Target, PrpR N-terminal domain-containing protein from Clostridioides difficile: MKEILVIAPTKGTYEKSIHIVKKNKYTNIDVVFGNLKEGIPLAEKSINHGTRIIISRGGTYNMLKATYNIPIVEIKVDAYDIIKSYKEVKKFQRTIWNNWI

Starting nanobody, numbered sequentially along the chain: QVQLQESGGGLVQAGGSLRLSCAASGNTFSIIAMGWYRQAPGKEREFVAGIISPEDIKYADSVKGRFTISRDNAKNTVYLQMNSLKPEDTAVYYCAVPVTRGSTLDGYKEYWGQGTQVTVSS

A model of the two together, with the target as the first chain:
């Protein structure tokens, strides 16, 4: 399982998210389709198999953020916000490296 | 919250190998990265190797090509394979993990193991 998981709440967001990840050649990131009721089971399975950061939207985001203490990053508008969210994750990871090295 | 248990240290001759392990327990899902530091007598603690993901690994220049870090998130364990050991690698090796303070990307707390002694004789 990849370190970063996108849970897309609609089929349209899912398909756009896949396109964006492929187009930008992002590594170590998976995209799954899941609505509100599917979001918690998907997240739990993924976390148990190595996921450590989740990107999600709307009600799924709010529910995951309330349930888990791992980083949950929001897609606020549409699938193109994955680019911003992914950059935010990478910026945080660089902060860890800067403090370590 | 997070407990770290290091193992695998010991005495080896120069040119030898050791494998260090650090197993994490407690709130392990909030562990973002895992790494190794070392401290030789009379010196400050220094970074050795760190891993965020299989694609995001860094080493101190002094150990590149000799040491390999790996991580098993399912087991919450980080490993350090140390090959071609030199007397200057002699130190106490510490496992360190940054743990997020919550579900946001706005900070972390670092937890440390008690250390394991590595001694490389010439």
């Amino acid at each position: 399982m990849k370190e970063i998981l996108v849970i897309a709440p609609t089929k349209g967001t899912y398909e756009k998210s896949i396109h964006i990840v492929k187009k930008n050649k992002y590594t170590n990131i998976d995209v799954v389709f899941g609505n509100l009721k599917e979001g918690i089971p998907l997240a739990e399975k993924s976390i148990n198999h190595g996921t450590r950061i989740i990107i999600s939207r709307g009600g799924t985001y709010n529910m995951l953020k309330a349930t888990y203490n791992i980083p949950i990053v929001e897609i606020k508008v549409d699938a193109y916000d994955i680019i911003k969210s992914y950059k935010e994750v990478k910026k945080f990871q660089r902060t860890i490296w800067n403090n370590w090295i | 919250q997070v407990q770290l248990q290091e193992s695998g240290g010991g005495l080896v001759q120069a040119g030898g190998s050791l494998r260090l392990s650090c197993a994490a327990s407690g709130n392990t899902f909030s562990i973002i990265a895992m790494g190794w530091y070392r401290q030789a007598p009379g010196k400050e603690r220094e970074f050795v190797a760190g891993i965020i993901s299989p694609e995001d690994i860094k080493y101190a220049d002094s150990v590149k090509g000799r040491f390999t870090i790996s991580r098993d998130n399912a087991k919450n364990t980080v490993y350090l394979q140390m090959n071609s050991l030199k007397p200057e690698d002699t130190a106490v090796y510490y496992c360190a993990v940054p743990v997020t303070r919550g579900s946001t990307l706005d900070g972390y707390k670092e937890y440390w193991g008690q250390g394991t002694q590595v001694t490389v004789s010439s």

All structures and effects on binding described here are computed estimates, not measurements.

## Mutant 1

The binder takes D to E at position 56 (CDR2) and T to L at position 104 (CDR3). According to the prediction, it binds worse than the starting design. D56 hydrogen-bonds to and packs against target W97, while T104 grazes target K65 and P71. The mutant cannot be placed reliably, so the cause is unresolved and the start remains the working design.

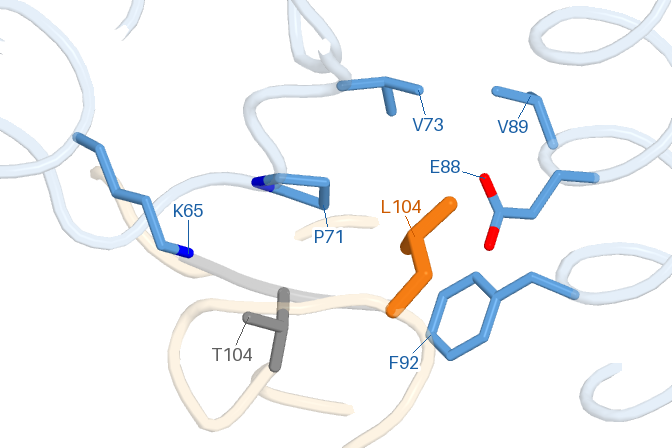
T to L at binder position 104 near target K65, P71 and F92, with the old side chain gray, the new one orange and target residues blue. Only one of the repeated predictions is pictured each time, with dashes for its possible hydrogen bonds; only those that persist from model to model count as bonds in the text.

## Mutant 2

Introducing T to S at position 104 gives no real shift in predicted binding. Removing the methyl group leaves no persistent target contact, suggesting that the light touch of T104 contributes little. The mutation is not kept.

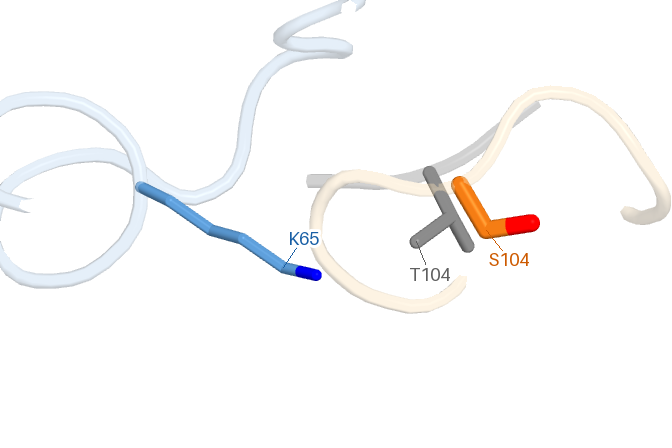
T to S at binder position 104, with target K65.

## Mutant 3

S to D at position 30 (CDR1), with D to T at position 56, leaves expected binding about the same. S30 hydrogen-bonds to the backbone of target N69, and D30 both bonds to and packs against that residue. T56 still rests on target W97 but loses the hydrogen bond. New backbone bonds to target R52 and N69 may offset reduced packing elsewhere. Neither mutation is retained.

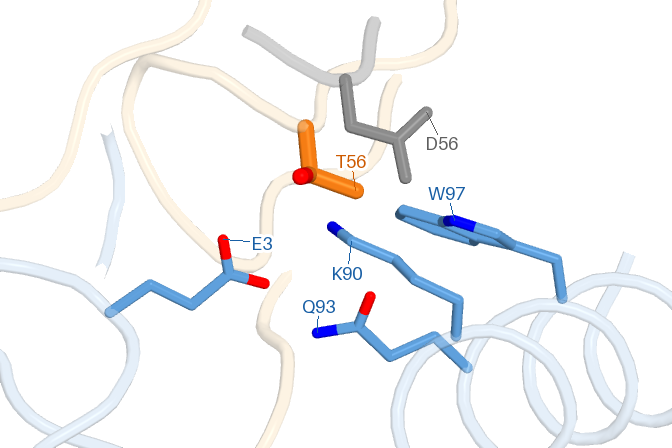
D to T at binder position 56, with target E3, K90, Q93 and W97.

## Mutant 4

The mutant with T to P at position 104 and G to M at position 107, both in CDR3, shows poorer predicted binding. The original residues only brush the target, G107 at target F92. Adding proline and removing glycine both restrict the backbone and might distort the loop, but no dependable pose is available to check this. The pair is discarded.

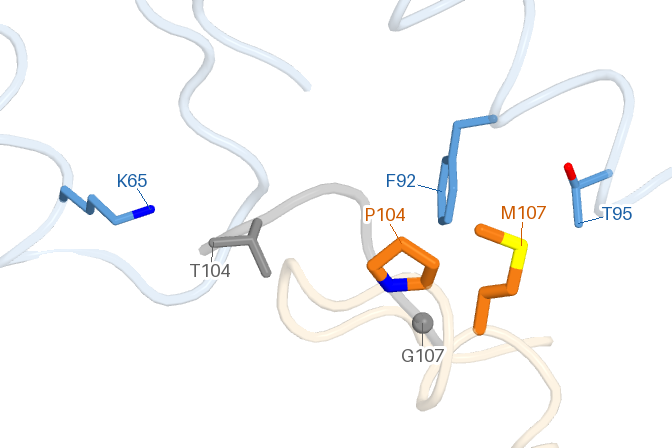
T to P at binder position 104 and G to M at 107, laid onto the earlier design's pose, with target K65, F92 and T95.

## Mutant 5

Following P to L at position 98 and T to W at position 100, both in CDR3, the modelled complex is less stable. P98 packs against target I96 and W100. Binder T100 lies against target P71 and F92 and bonds to the backbone of target N69. Larger side chains may crowd these sites, although the mutant's placement is uncertain. The working design stays.

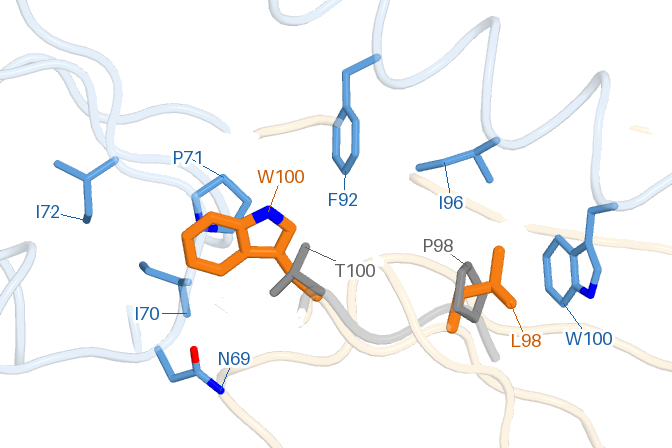
T to W at binder position 100 and P to L at 98, with target N69, P71, F92, I96 and W100.

## Mutant 6

According to the prediction, S to N at position 103 (CDR3) binds the target better than the working design. S103 makes only a backbone-to-backbone hydrogen bond with target I72. N103 keeps it, adds hydrogen bonds to target K65 and the backbone of target Y68, and packs against target K65, N69 and I70. The longer amide, both donor and acceptor, appears to reach groups that serine cannot. This mutant becomes the working design.

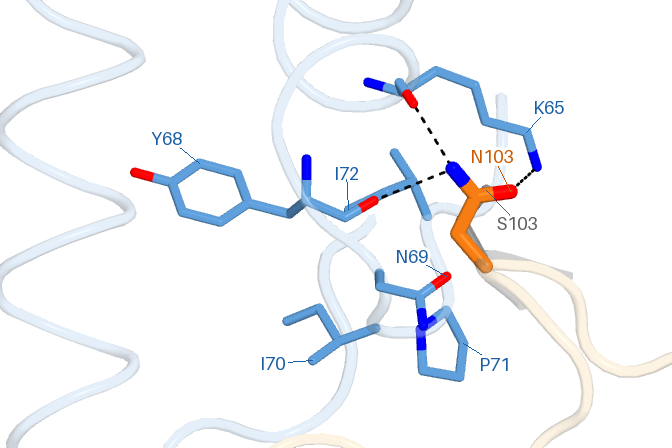
S to N at binder position 103, with target K65, Y68, N69, I70, P71 and I72.

## Mutant 7

Introducing G to K at position 35 (CDR1) and G to V at position 50 (CDR2) brings a large decline in predicted binding. Both glycines lie just within reach of target W100, and G50 also of target W97. They may leave room for these rings, which a charged or branched side chain would take away. No reliable complex emerges, and both mutations are dropped.

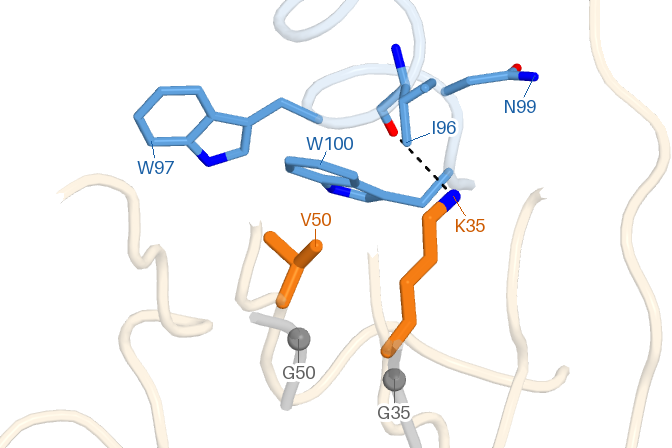
G to K at binder position 35 and G to V at 50, with target I96, W97, N99 and W100.

## Mutant 8

I to T at position 31 (CDR1), with I to M at position 51 (CDR2), makes little difference to expected binding. Where I31 skims target R52, T31 bonds to it through the backbone. M51 is as marginal to target W97 and W100 as I51. Neither side chain seems central to the interface, and neither mutation is kept.

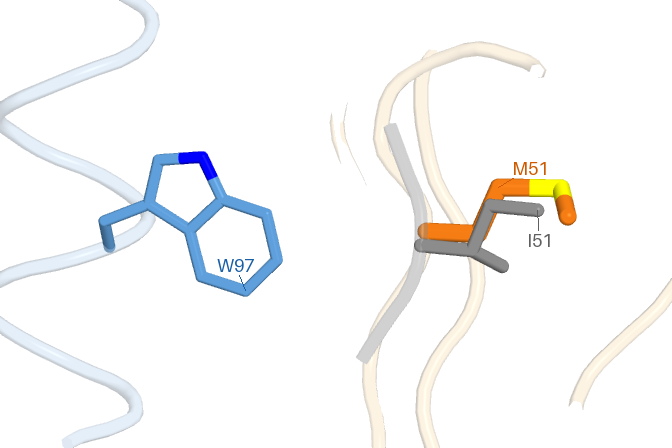
I to M at binder position 51, with target W97.

## Mutant 9

The mutant with N to T at position 103 and L to F at position 105 (CDR3) shows poorer predicted binding. It replaces the amide bonding around target K65 and a leucine nestled among target P71, V73, E88, V89 and F92. Threonine may be too short or phenylalanine too bulky, but without a trustworthy pose neither can be singled out. N103 and L105 remain.

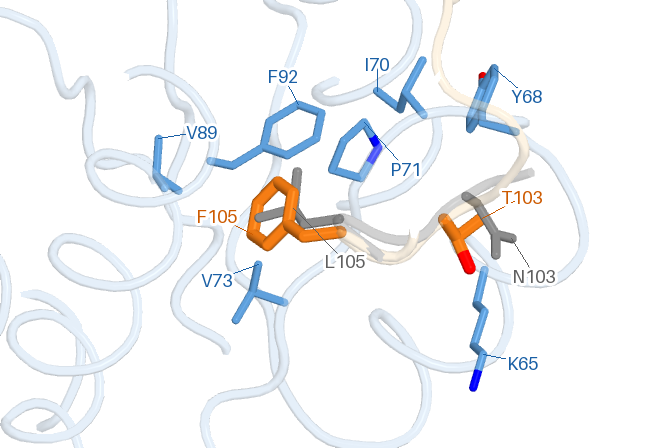
N to T at binder position 103 and L to F at 105, with target K65, Y68, P71, V73, V89 and F92.

## Mutant 10

Following I to Y at position 32 (CDR1) and K to R at position 58 (CDR2), the modelled complex is about equally stable. I32 packs against target P71, F92 and I96. Y32 gives up target P71, reaches target R52, I53 and Q93, and hydrogen-bonds to target E3 and Q93. R58, like K58, lies against target W97 and I101. The contacts do not explain the lack of gain, and the pair is not adopted.

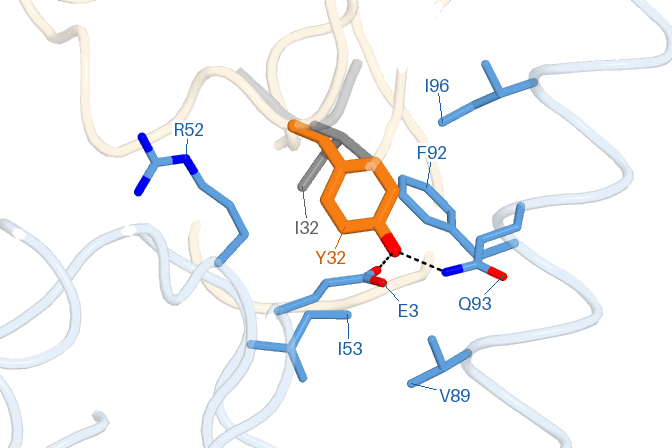
I to Y at binder position 32, with target E3, R52, I53, F92, Q93 and I96.

## Mutant 11

According to the prediction, K to R at position 58 alone binds no differently from the working design. Both long, positive side chains pack against target W97 and I101, and arginine finds no new partner. K58 is retained.

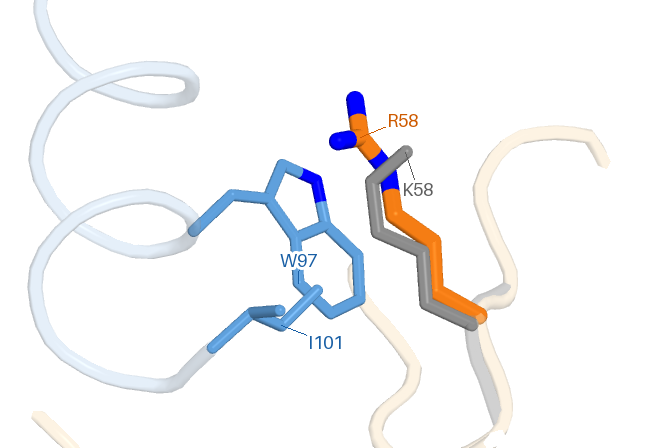
K to R at binder position 58, with target W97 and I101.

## Mutant 12

Introducing D to E at position 56 alone gives no clear shift in predicted binding. E56 preserves the hydrogen bond and packing with target W97 and adds a salt bridge to target K90, while binder R71 pairs with target E3. These bridges may barely repay the cost of displacing water, and the mutation is not kept. Its tolerance here points toward L104 as the difficulty in mutant 1, although the backgrounds differ.

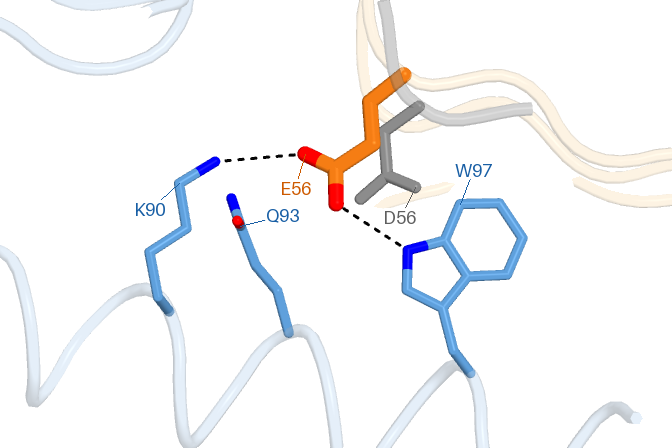
D to E at binder position 56, with target K90, Q93 and W97.

## Mutant 13

D to I at position 56 is expected to make the nanobody bind far worse, and the model no longer settles on a pose. Isoleucine cannot hydrogen-bond to target W97, but T56 also lacks that bond in mutant 3. With D, E and T all tolerated, the site seems to need a polar side chain. The mutation is rejected.

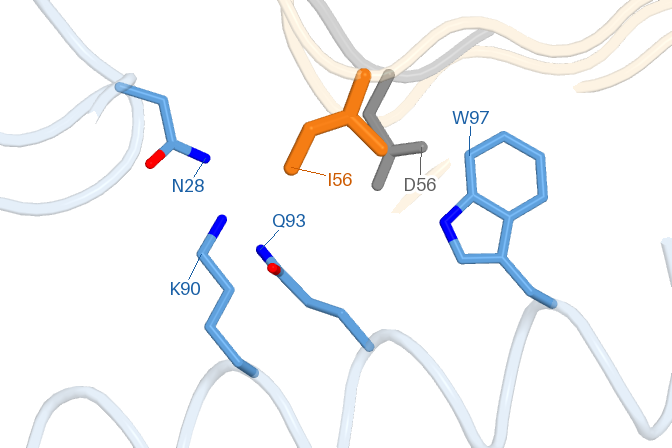
D to I at binder position 56, with target N28, K90, Q93 and W97.

## Mutant 14

The mutant with F to R at position 29 (CDR1) and P to A at position 98 shows much better predicted binding. F29 only packs against target I47. R29 keeps that contact and adds a salt bridge to target E44 and a hydrogen bond to target N48, suiting a helix face that is both greasy and polar. A98, like P98, contacts target I96 and W100. Arginine offers the more visible explanation, but alanine may also help by relaxing the backbone. Both enter the working design.

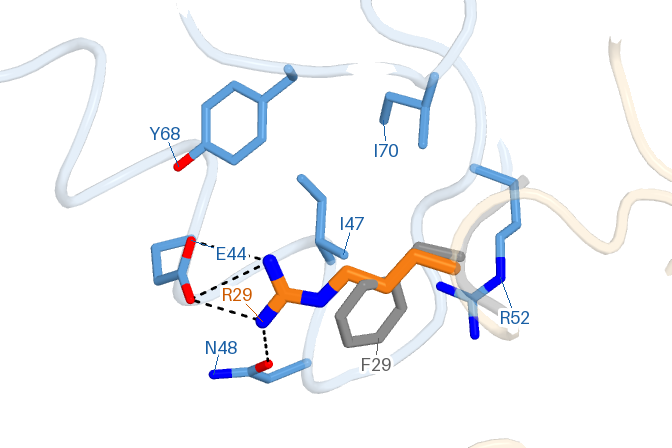
F to R at binder position 29, with target E44, I47 and N48.

## Mutant 15

Following R to S at position 29 and Y to N at position 108 (CDR3), the modelled complex is less stable. S29 loses the bonds to target E44 and N48 and only grazes target I47. Y108 covers target F92 and I96 and bonds to target N99, whereas N108 hardly reaches that helix. Either shortening could account for the decline, and neither is kept.

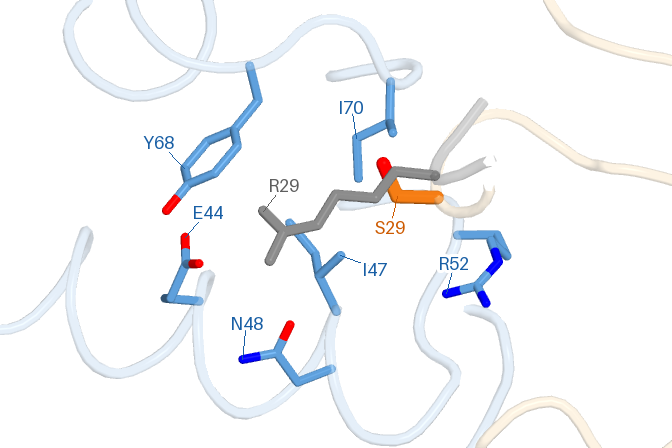
R to S at binder position 29, with target E44, I47 and N48.

## Mutant 16

According to the prediction, G to A at position 50 with A to Y at position 98 binds worse than the working design. A50 packs against target W97 and W100 more closely than glycine, and Y98 adds packing and a hydrogen bond with target N99. However, binder Y108 loses its own bond to that residue, and binder I32 and F47 lose target F92 and W97, respectively. The added bulk seems to displace existing contacts, and the pair is discarded.

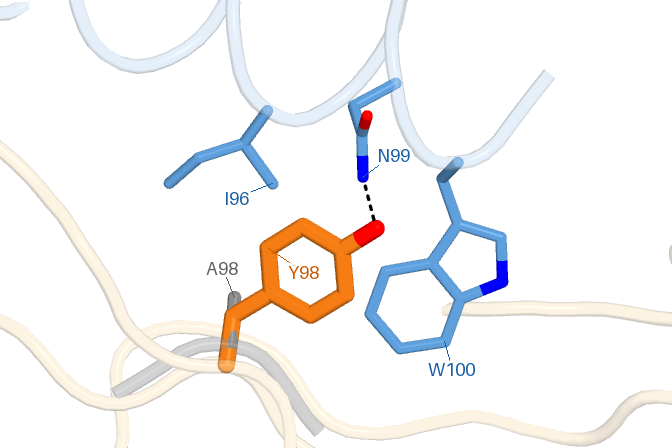
A to Y at binder position 98, with target I96, N99 and W100.

## Mutant 17

Introducing I to V at position 52 (CDR2) and D to E at position 56 improves predicted binding. V52 keeps the packing on target Q93 and W97 and adds target I96, while the backbones of binder V52 and S53 now bond to target Q93. E56 retains target W97 and also packs against target Q93, and binder P54 meets target I4 and N28. As E56 alone is neutral in mutant 12, the smaller valine, or the combination, probably lets CDR2 settle closer. Both are carried forward.

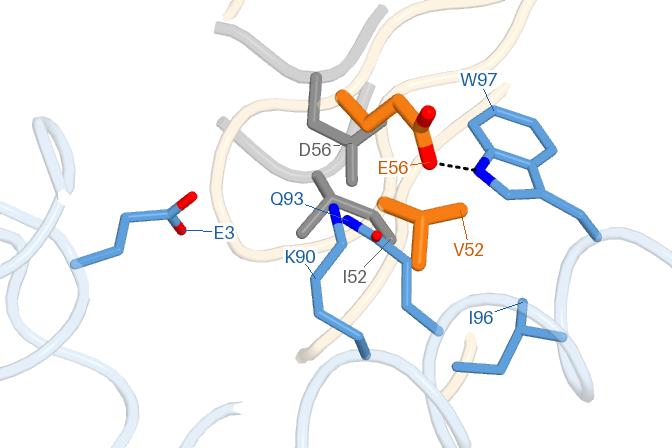
I to V at binder position 52 and D to E at 56, with target Q93, I96 and W97.

## Mutant 18

K to R at position 58, now beside the altered CDR2 residues, leaves expected binding essentially unchanged. Packing against target W97 and I101 is again the same, so the two residues appear interchangeable. K58 stays.

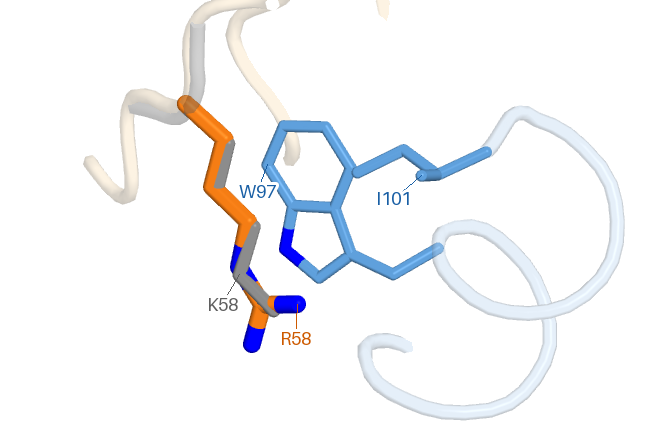
K to R at binder position 58, with target W97 and I101.

## Mutant 19

The mutant with R to S at position 29 and A to I at position 98 shows poorer predicted binding. S29 again forfeits the bonds to target E44 and N48. I98 packs against target I96 and W100, where A98 now only brushes the latter, but binder L105 and Y108 lose target V73 and I96, respectively. Lost bonds and crowding are both plausible causes, and neither mutation is kept.

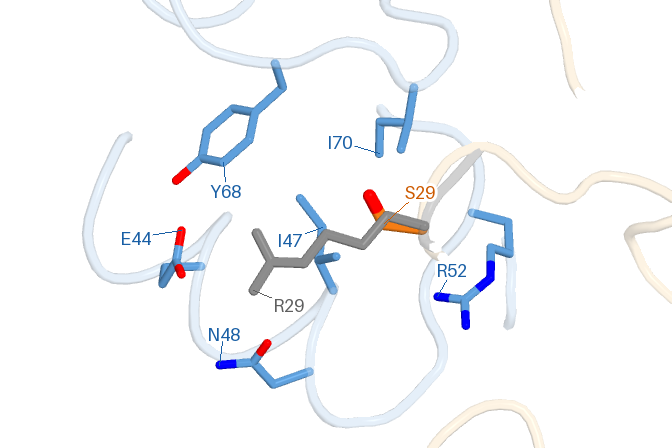
R to S at binder position 29, with target E44, I47 and N48.

## Final design

Mutant 17 is the best design overall, with a confidently modelled interface and far better predicted binding than the start. It carries F to R at position 29, I to V at 52, D to E at 56, P to A at 98 and S to N at 103.

Final sequence: QVQLQESGGGLVQAGGSLRLSCAASGNTRSIIAMGWYRQAPGKEREFVAGIVSPEEIKYADSVKGRFTISRDNAKNTVYLQMNSLKPEDTAVYYCAVAVTRGNTLDGYKEYWGQGTQVTVSS

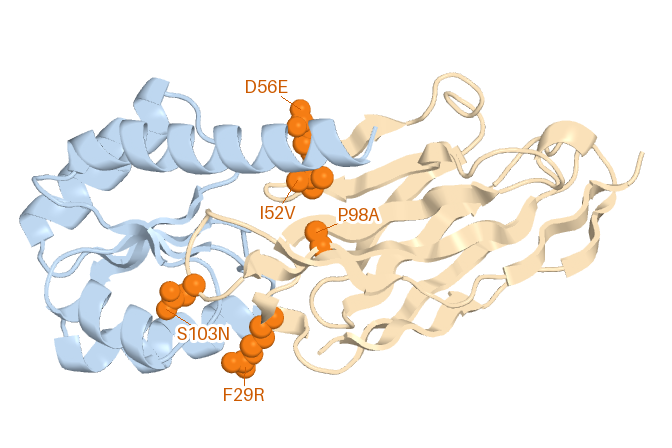
The final complex, with the target pale blue, the binder pale orange and side chains that differ from the start as orange spheres.

The predictions favor nonpolar cover for the target's surface from F92 to I101, supplied by binder I32, A33, Y37, F47, V52, L105 and Y108, with a long side chain, K or R, at 58. Around it they favor polar residues with enough reach: N103 for target K65 and Y68, the clearest single gain, R29 for target E44 and N48, and E or D at 56 beside target W97. Framework R71, N73 and N76 add bonds to target E3 and R52.

Near target W97 and W100, the predictions favor glycine at binder positions 35 and 50 and a small residue at 98, though these preferences rest on paired mutations. They disfavor isoleucine at 56 and, less certainly, serine at 29, leucine or proline at 104, and added bulk at 100, 105 or 107. Extra contacts alone are a poor guide to predicted binding, especially when they displace existing ones.